# Nanobody variants against a Bacteroidota S1 motif domain-containing protein

The site on this S1 motif domain-containing protein from Bacteroidota posed a mixed chemical problem. Hydrophobic side chains lay beside glutamates and exposed backbone, so a binder had to cover a greasy surface without stranding the polar groups around it.

Target sequence: MDLQVGDKVKLIIERETPLGYNVLIEGEIEGLLYRSDVFSEMEEGMEGIGFIKNIREDGKIDVSLRPQGYLNVIDHDANIVLESLRESPDGYLLVTDKSAPETIRAQFNMSKKSYKKALGNLYKEKLINITSDRIELIN

Starting nanobody: QLQLVESGGGLVQAGGSMRLSCAASGSISNLEMGWHRQAPGKQRELVAAIYNDRTRYDDSVKGRFTISRDNTKNTVYLQMNSLKVEDTAVYYCARIIYFPASAFFYWGQGTQVTVSS

Folding the sequences together gives this model.
Amino acid sequence: MDLQVGDKVKLIIERETPLGYNVLIEGEIEGLLYRSDVFSEMEEGMEGIGFIKNIREDGKIDVSLRPQGYLNVIDHDANIVLESLRESPDGYLLVTDKSAPETIRAQFNMSKKSYKKALGNLYKEKLINITSDRIELIN
Amino acid sequence: QLQLVESGGGLVQAGGSMRLSCAASGSISNLEMGWHRQAPGKQRELVAAIYNDRTRYDDSVKGRFTISRDNTKNTVYLQMNSLKVEDTAVYYCARIIYFPASAFFYWGQGTQVTVSS
């Protein structure tokens, strides 16, 4: 297996350590996911996608849950909106920061205040565009 | 370590109903829980998710499926109505954690649902 920094990889969470979590990369290679790179407690056996952050000279591998180049972590509400955009067939949704509170509550079960904060976070991180009638993923 | 055990699957005729249960070995309060399914030869896909009182559904099941939870029994349910042959899959209960560019899942063992025409 030929891994490079920035590669998108499958992770299985293994033993928790003082530094974070040991992980199994692509079912074969041991890596380390630092606690500072996660905001939720994880359990052994959880599976997901991560990114190669660093490959040390001794061959040990550090991974992250963020694409390499991120400087900020978005909150839970922002992640809900982002996931809804990813599941949209066209990569956009017709609910904006100017939409009525009842529309926002129906779509995301959020207050308008929480939604606007989530959109602001996603926009600042360059993950979405916001137009007069929709929000859409930046690819 | 949280254990998730699905039950309630089986064979059902198209148009029928079925209720799946997911018993957790510990508290599911404040956890995001979901049901995913995997049809033969396809990737595992989200069907429904619940976080506290918030629910969401894949478009293919909206209006037919309902996810619910009972925190006192540490159990998540999926009520499936108006079943179609294309709903045939192994259904997995999951604990879900979302991150900005990823999601992590702790999977149950799965329960087979087969919808016959």

Residues are numbered sequentially along each chain, not by an antibody scheme. All structures and outcomes were computed predictions, judged at the interface, rather than measurements.

The starting nanobody met the target mainly through CDR3, with further contacts from CDR2 and the framework. Each candidate was built from the best design so far, called the reference, and compared with it. Swaps were carried forward only where stated.

## CDR3 and the outlying salt bridges

Against the starting reference, F99T+S102V likely lost on binding by a wide margin. Binder F99 had rested against target V38, F39, M42 and L65, while binder S102 had hydrogen-bonded to the backbone of target I49. The candidate gave no reliable pose, and the effects of its two swaps could not be separated.

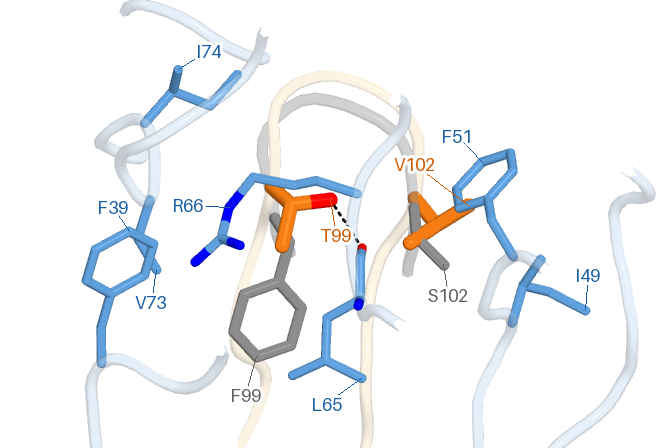
F99T+S102V near target F39, I49, F51 and L65, with old side chains gray, new ones orange and target residues blue. Here and below, any dashes link polar atoms that lie close in one sampled model; the discussion ignores those that don't recur across predictions.

The predicted outcome of I97V was no real change in binding. Binder I97 had touched target S40 and M46, and in a shifted pose the shorter valine kept only M46. The extra carbon of isoleucine appeared to add little, and the reference stood.

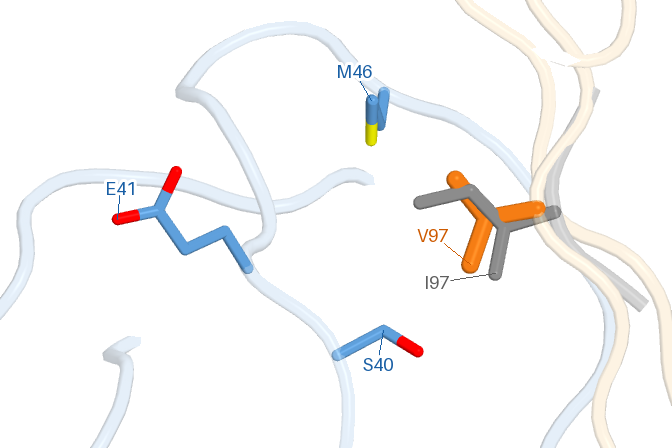
I97V beside target S40, E41 and M46, with the old binder laid onto the new pose.

Modelled affinity after R54H+R95L+F104S stood far below that of the reference. Binder R54 and R95 had formed salt bridges with target D77 and E43, respectively. Binder F104 had nestled among target L11, I13, M42, L65 and the strand from M46 to I49. Charge pairing and a large nonpolar ring were removed together, and no dependable pose emerged to show which mattered more.

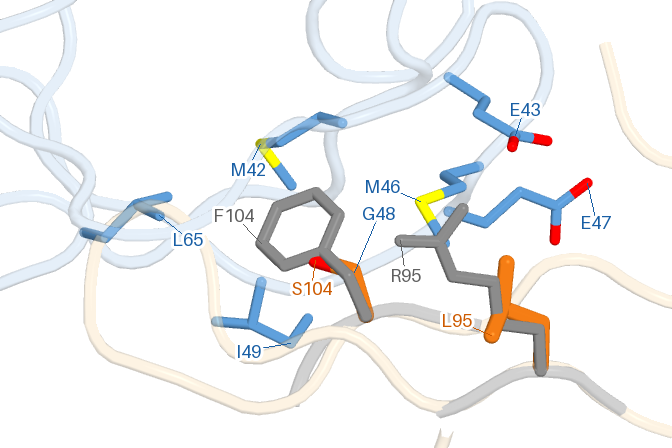
R95L and F104S laid onto the earlier pose, near target M42, E43, M46 and L65.

F99S+P100L likely lost heavily to the reference on binding. Besides the ring at binder position 99, it removed P100, which had leaned on target I74 and made a backbone hydrogen bond to target R86. Proline restricts the backbone, so the loop may have lost shape as well as packing, but the candidate's placement was too uncertain to tell.

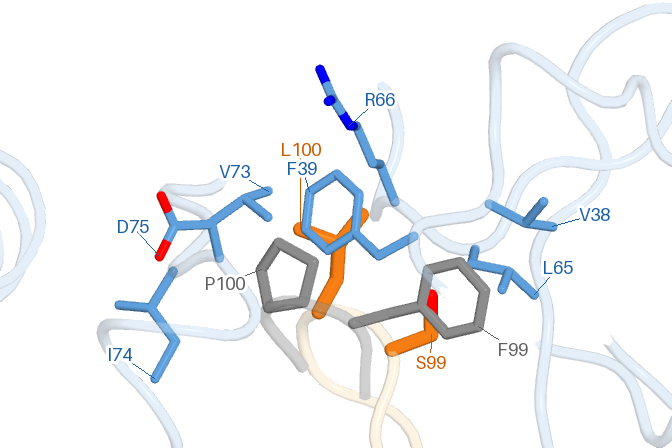
F99S+P100L near target V38, F39, L65 and I74.

S102L alone brought a large predicted loss of binding. Leucine lacks the hydroxyl with which serine could bond to the backbone of target I49, and it needs considerably more room. With no trustworthy pose, both the missing bond and crowding remained possible causes.

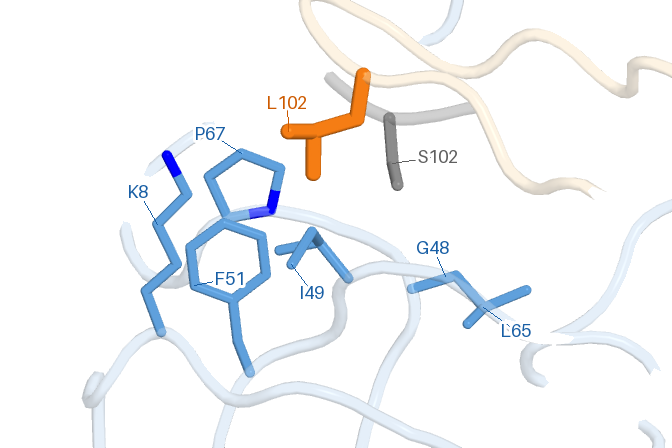
S102L beside target G48, I49, F51 and L65.

After F104K, computed affinity fell far below the reference. The phenylalanine had occupied the hydrophobic patch around target L11, I13, M42 and L65, and the lysine variant could not be placed with confidence. This single swap showed that position 104 mattered, probably because a charged amine is costly to bury where a flat, nonpolar ring fits.

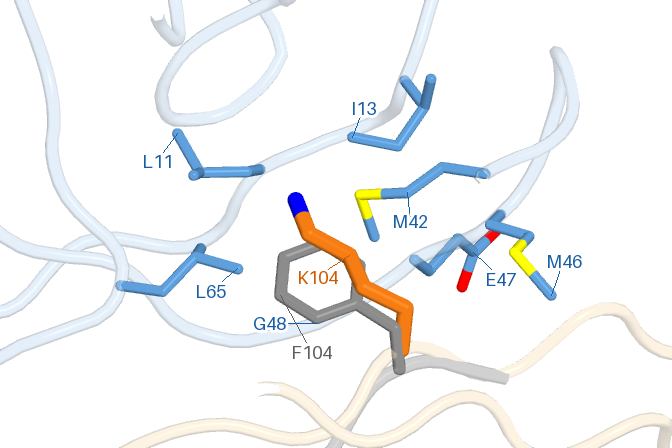
F104K laid onto the earlier pose, among target L11, I13, M42 and L65.

Against the reference, I97V+F99H+F104L likely lost on binding. No convincing pose replaced the old packing around target M42, M46 and L65. Since I97V had been neutral alone, suspicion fell on the more polar ring at binder position 99 and the smaller side chain at 104. The loss was milder than with F104K, perhaps because leucine remained hydrophobic.

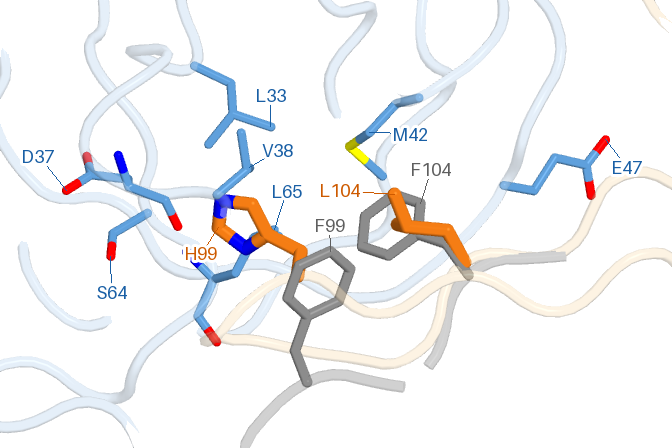
F99H and F104L laid onto the earlier pose, near target V38, M42, E47 and L65.

## Position 51 in CDR2

The predicted outcome of Y51R was a large gain in binding, and this candidate became the reference. Binder Y51 had lain against target H76, whereas R51 found no consistent partner and the pose shifted. The contacts did not explain the gain. A positive charge may have suited the acidic site, or removing the tyrosine may have let the nanobody settle differently.

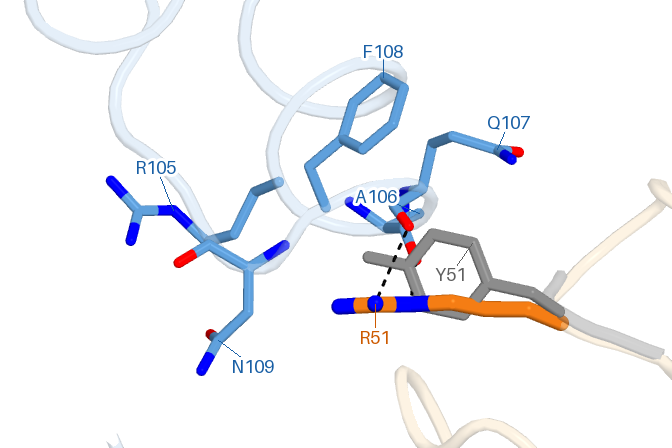
Y51R near target R105 to N109, with the old binder laid onto the new pose.

## Along the target strand from M46 to F51

Expected affinity after S102V stood level with that of the reference, so serine stayed. Valine exchanged the hydrogen bond to the backbone of target I49 for nonpolar contact with target I49, F51 and L65. The bond therefore seemed replaceable. Leucine's earlier loss looked more like a matter of size or shape, although it had been tested on a different reference.

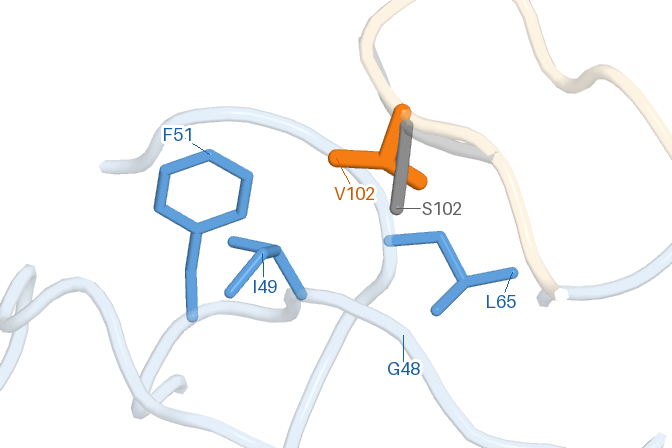
S102V beside target G48, I49, F51 and L65.

Compared with the reference, N30W+R51H+I97W likely lost a great deal on binding. Binder positions 30 and 51 had no stable target contact before or after, and W97 touched target M46 just as isoleucine had. The pose moved, however, and binder F99 lost contact with target V38. Added bulk or the removal of R51 could have been responsible.

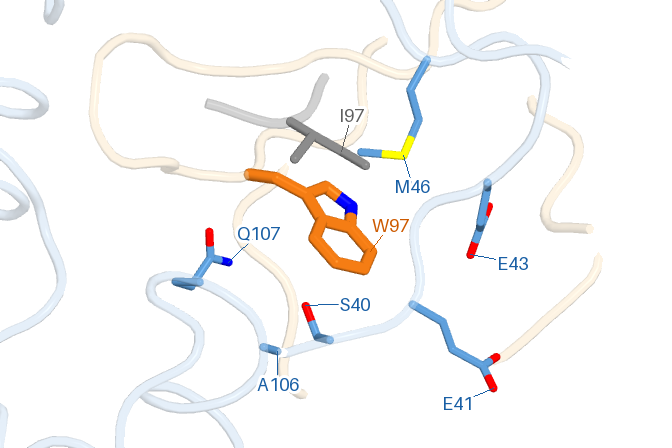
I97W near target S40, E41, E43 and M46.

F104H+F105W produced a large loss of modelled binding. Binder F104 had covered the hydrophobic patch, and F105 had paired backbone to backbone with target E47. The new pose was unresolved. A polar histidine would plausibly suit that patch poorly, but the larger ring at 105 could also have interfered.

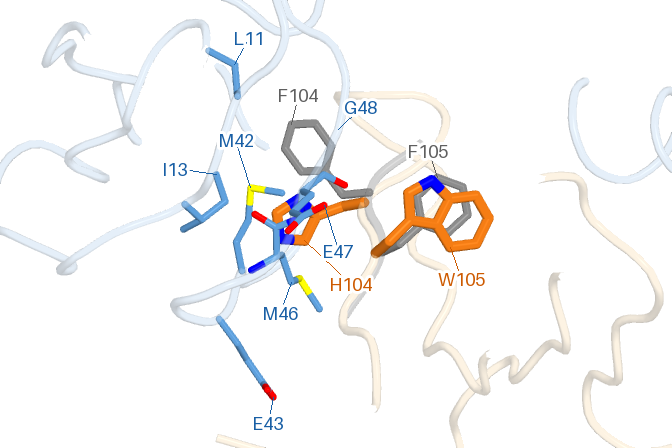
F104H+F105W laid onto the earlier pose, near target L11, I13, M46 and E47.

Predicted affinity after A103G dropped far below the reference. Binder A103 had only grazed target E47, G48 and I49, and the glycine variant had no reliable pose, so lost contact hardly accounted for the result. Glycine's flexibility may have loosened the backbone that presented neighbouring F104.

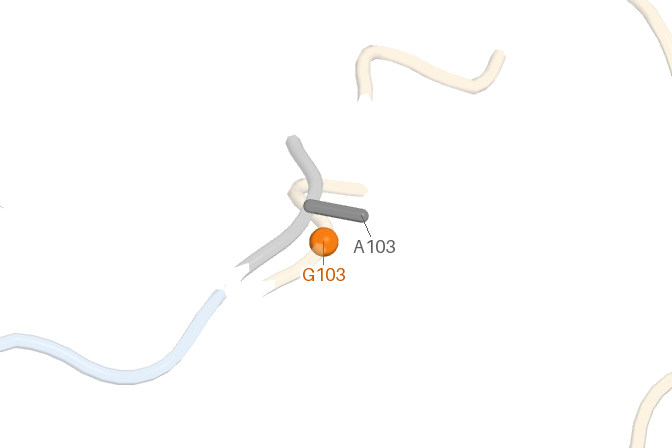
A103G, with no target residue close enough to be drawn.

## Around the target loop from V38 to E44

Against the reference, I97V+F99Q+S102V likely won on binding, and all three swaps were carried forward. Where binder F99 had offered only packing, Q99 hydrogen-bonded to the backbone of target F39 and S40 while touching target S40 and L65. Binder V97 kept target M46, and V102 again traded its hydrogen bond for contact with target I49, F51 and L65. As the pose shifted, binder Y98 gained a backbone hydrogen bond to target S40, and binder A101 left target P67.

Each valine had tied alone on an earlier reference. That hinted at a role for the glutamine amide, which is well suited to exposed backbone, but only the combination was shown to help.

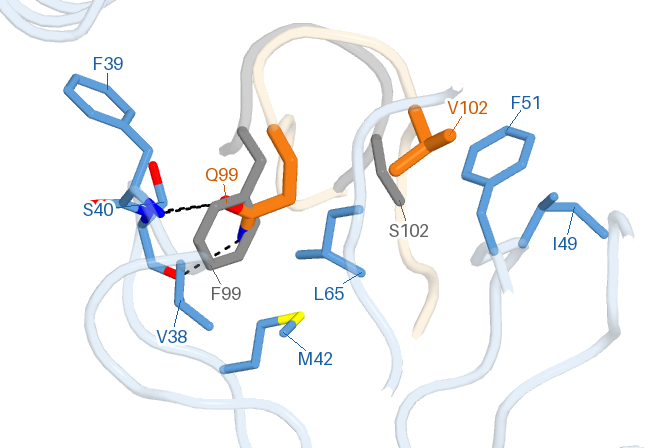
F99Q and S102V near target F39, S40, I49, F51 and L65.

The computed outcome of R51Y+P100Q+F104Q was a large loss of binding. In the reference, binder R51 had brushed target R86 and E87, P100 had sat against target F39, R66 and N79, and F104 had held the hydrophobic patch. The candidate gave no credible pose. It undid a favorable swap, freed the proline backbone and made position 104 polar, any of which could have hurt.

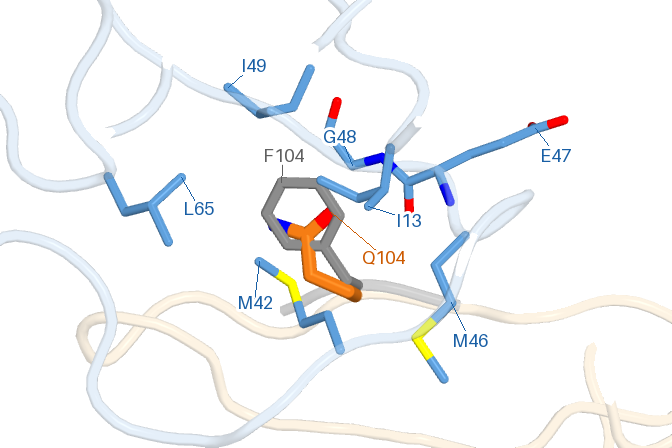
F104Q laid onto the earlier pose, among target I13, M42, M46 and L65.

Modelled affinity after R54I+Q99F stood below that of the reference. Binder R54 had touched target L137, while I54 had no lasting contact. The restored F99 lay against target V38, S40, M42 and L65 but could not make glutamine's hydrogen bonds. In the altered pose, binder A101 regained target P67, and binder Y98 lost its bond to target S40. This fitted a preference for hydrogen bonding along the target loop, though R54I may have shared the cost.

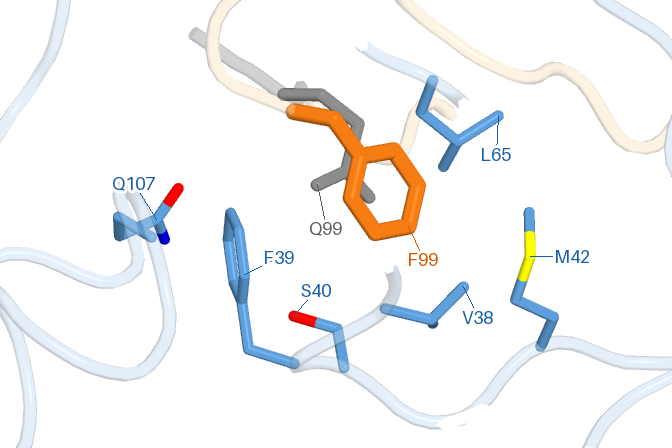
Q99F near target V38, F39, S40 and M42, with the old binder laid onto the new pose.

Y98R+Y106R likely beat the reference on binding, and both swaps were kept. Binder Y106 had rested on target G45 and M46. R106 retained M46, formed a salt bridge with target E43 and hydrogen-bonded to the backbone of target E44. Binder R98 kept the backbone bond to target S40 but gave up tyrosine's contact with target R86, and binder V97 picked up target M42. Charge pairing at the acidic loop was a plausible cause, although neither arginine was tested alone.

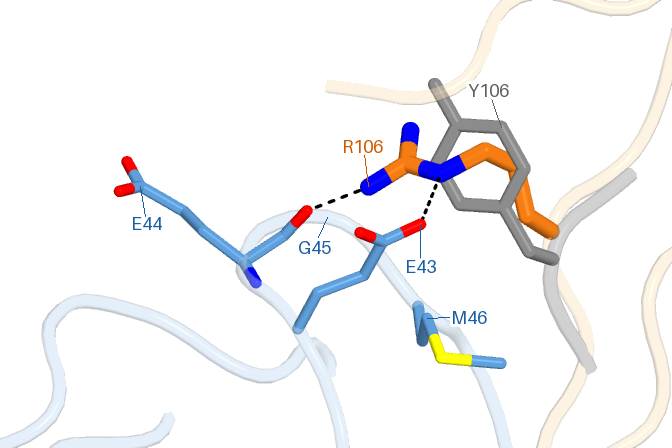
Y106R beside target E43, E44, G45 and M46.

## The whole interface

The best design overall carried Y51R+I97V+Y98R+F99Q+S102V+Y106R. Its interface was modelled with confidence, and its predicted binding was far better than that of the start.

Final nanobody: QLQLVESGGGLVQAGGSMRLSCAASGSISNLEMGWHRQAPGKQRELVAAIRNDRTRYDDSVKGRFTISRDNTKNTVYLQMNSLKVEDTAVYYCARIVRQPAVAFFRWGQGTQVTVSS

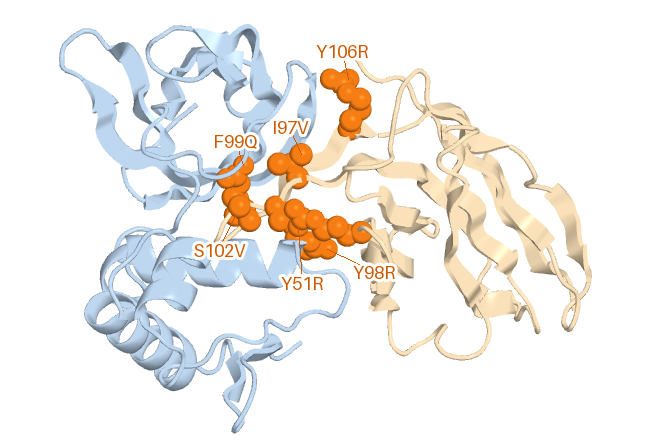
The final complex, with the target pale blue, the binder pale orange and side chains that differ from the start as orange spheres.

The predictions favored a CDR3 with a hydrophobic anchor and polar edges. Binder F104 covered the patch around target L11, I13, M42, M46 and L65, and every candidate that replaced it lost ground. Modest side chains sufficed nearby: isoleucine or valine at binder position 97, and serine or valine at 102.

At the edges, the favored design matched binder Q99 to the backbone of target F39 and S40, and binder R95 and R106 to the charge of target E43. The binder backbone at 98 bonded to target S40, while W107 and the backbone at 105 held target E47. Arginine was also strongly preferred to tyrosine at binder position 51, for reasons the contacts left open.

The predictions argued most directly against lysine at 104, leucine at 102 and glycine at 103. Less certainly, because the swaps came in groups, they disfavored other polar residues at 104, short polar residues at 99, tryptophan at 97 and the removal of P100 or R95.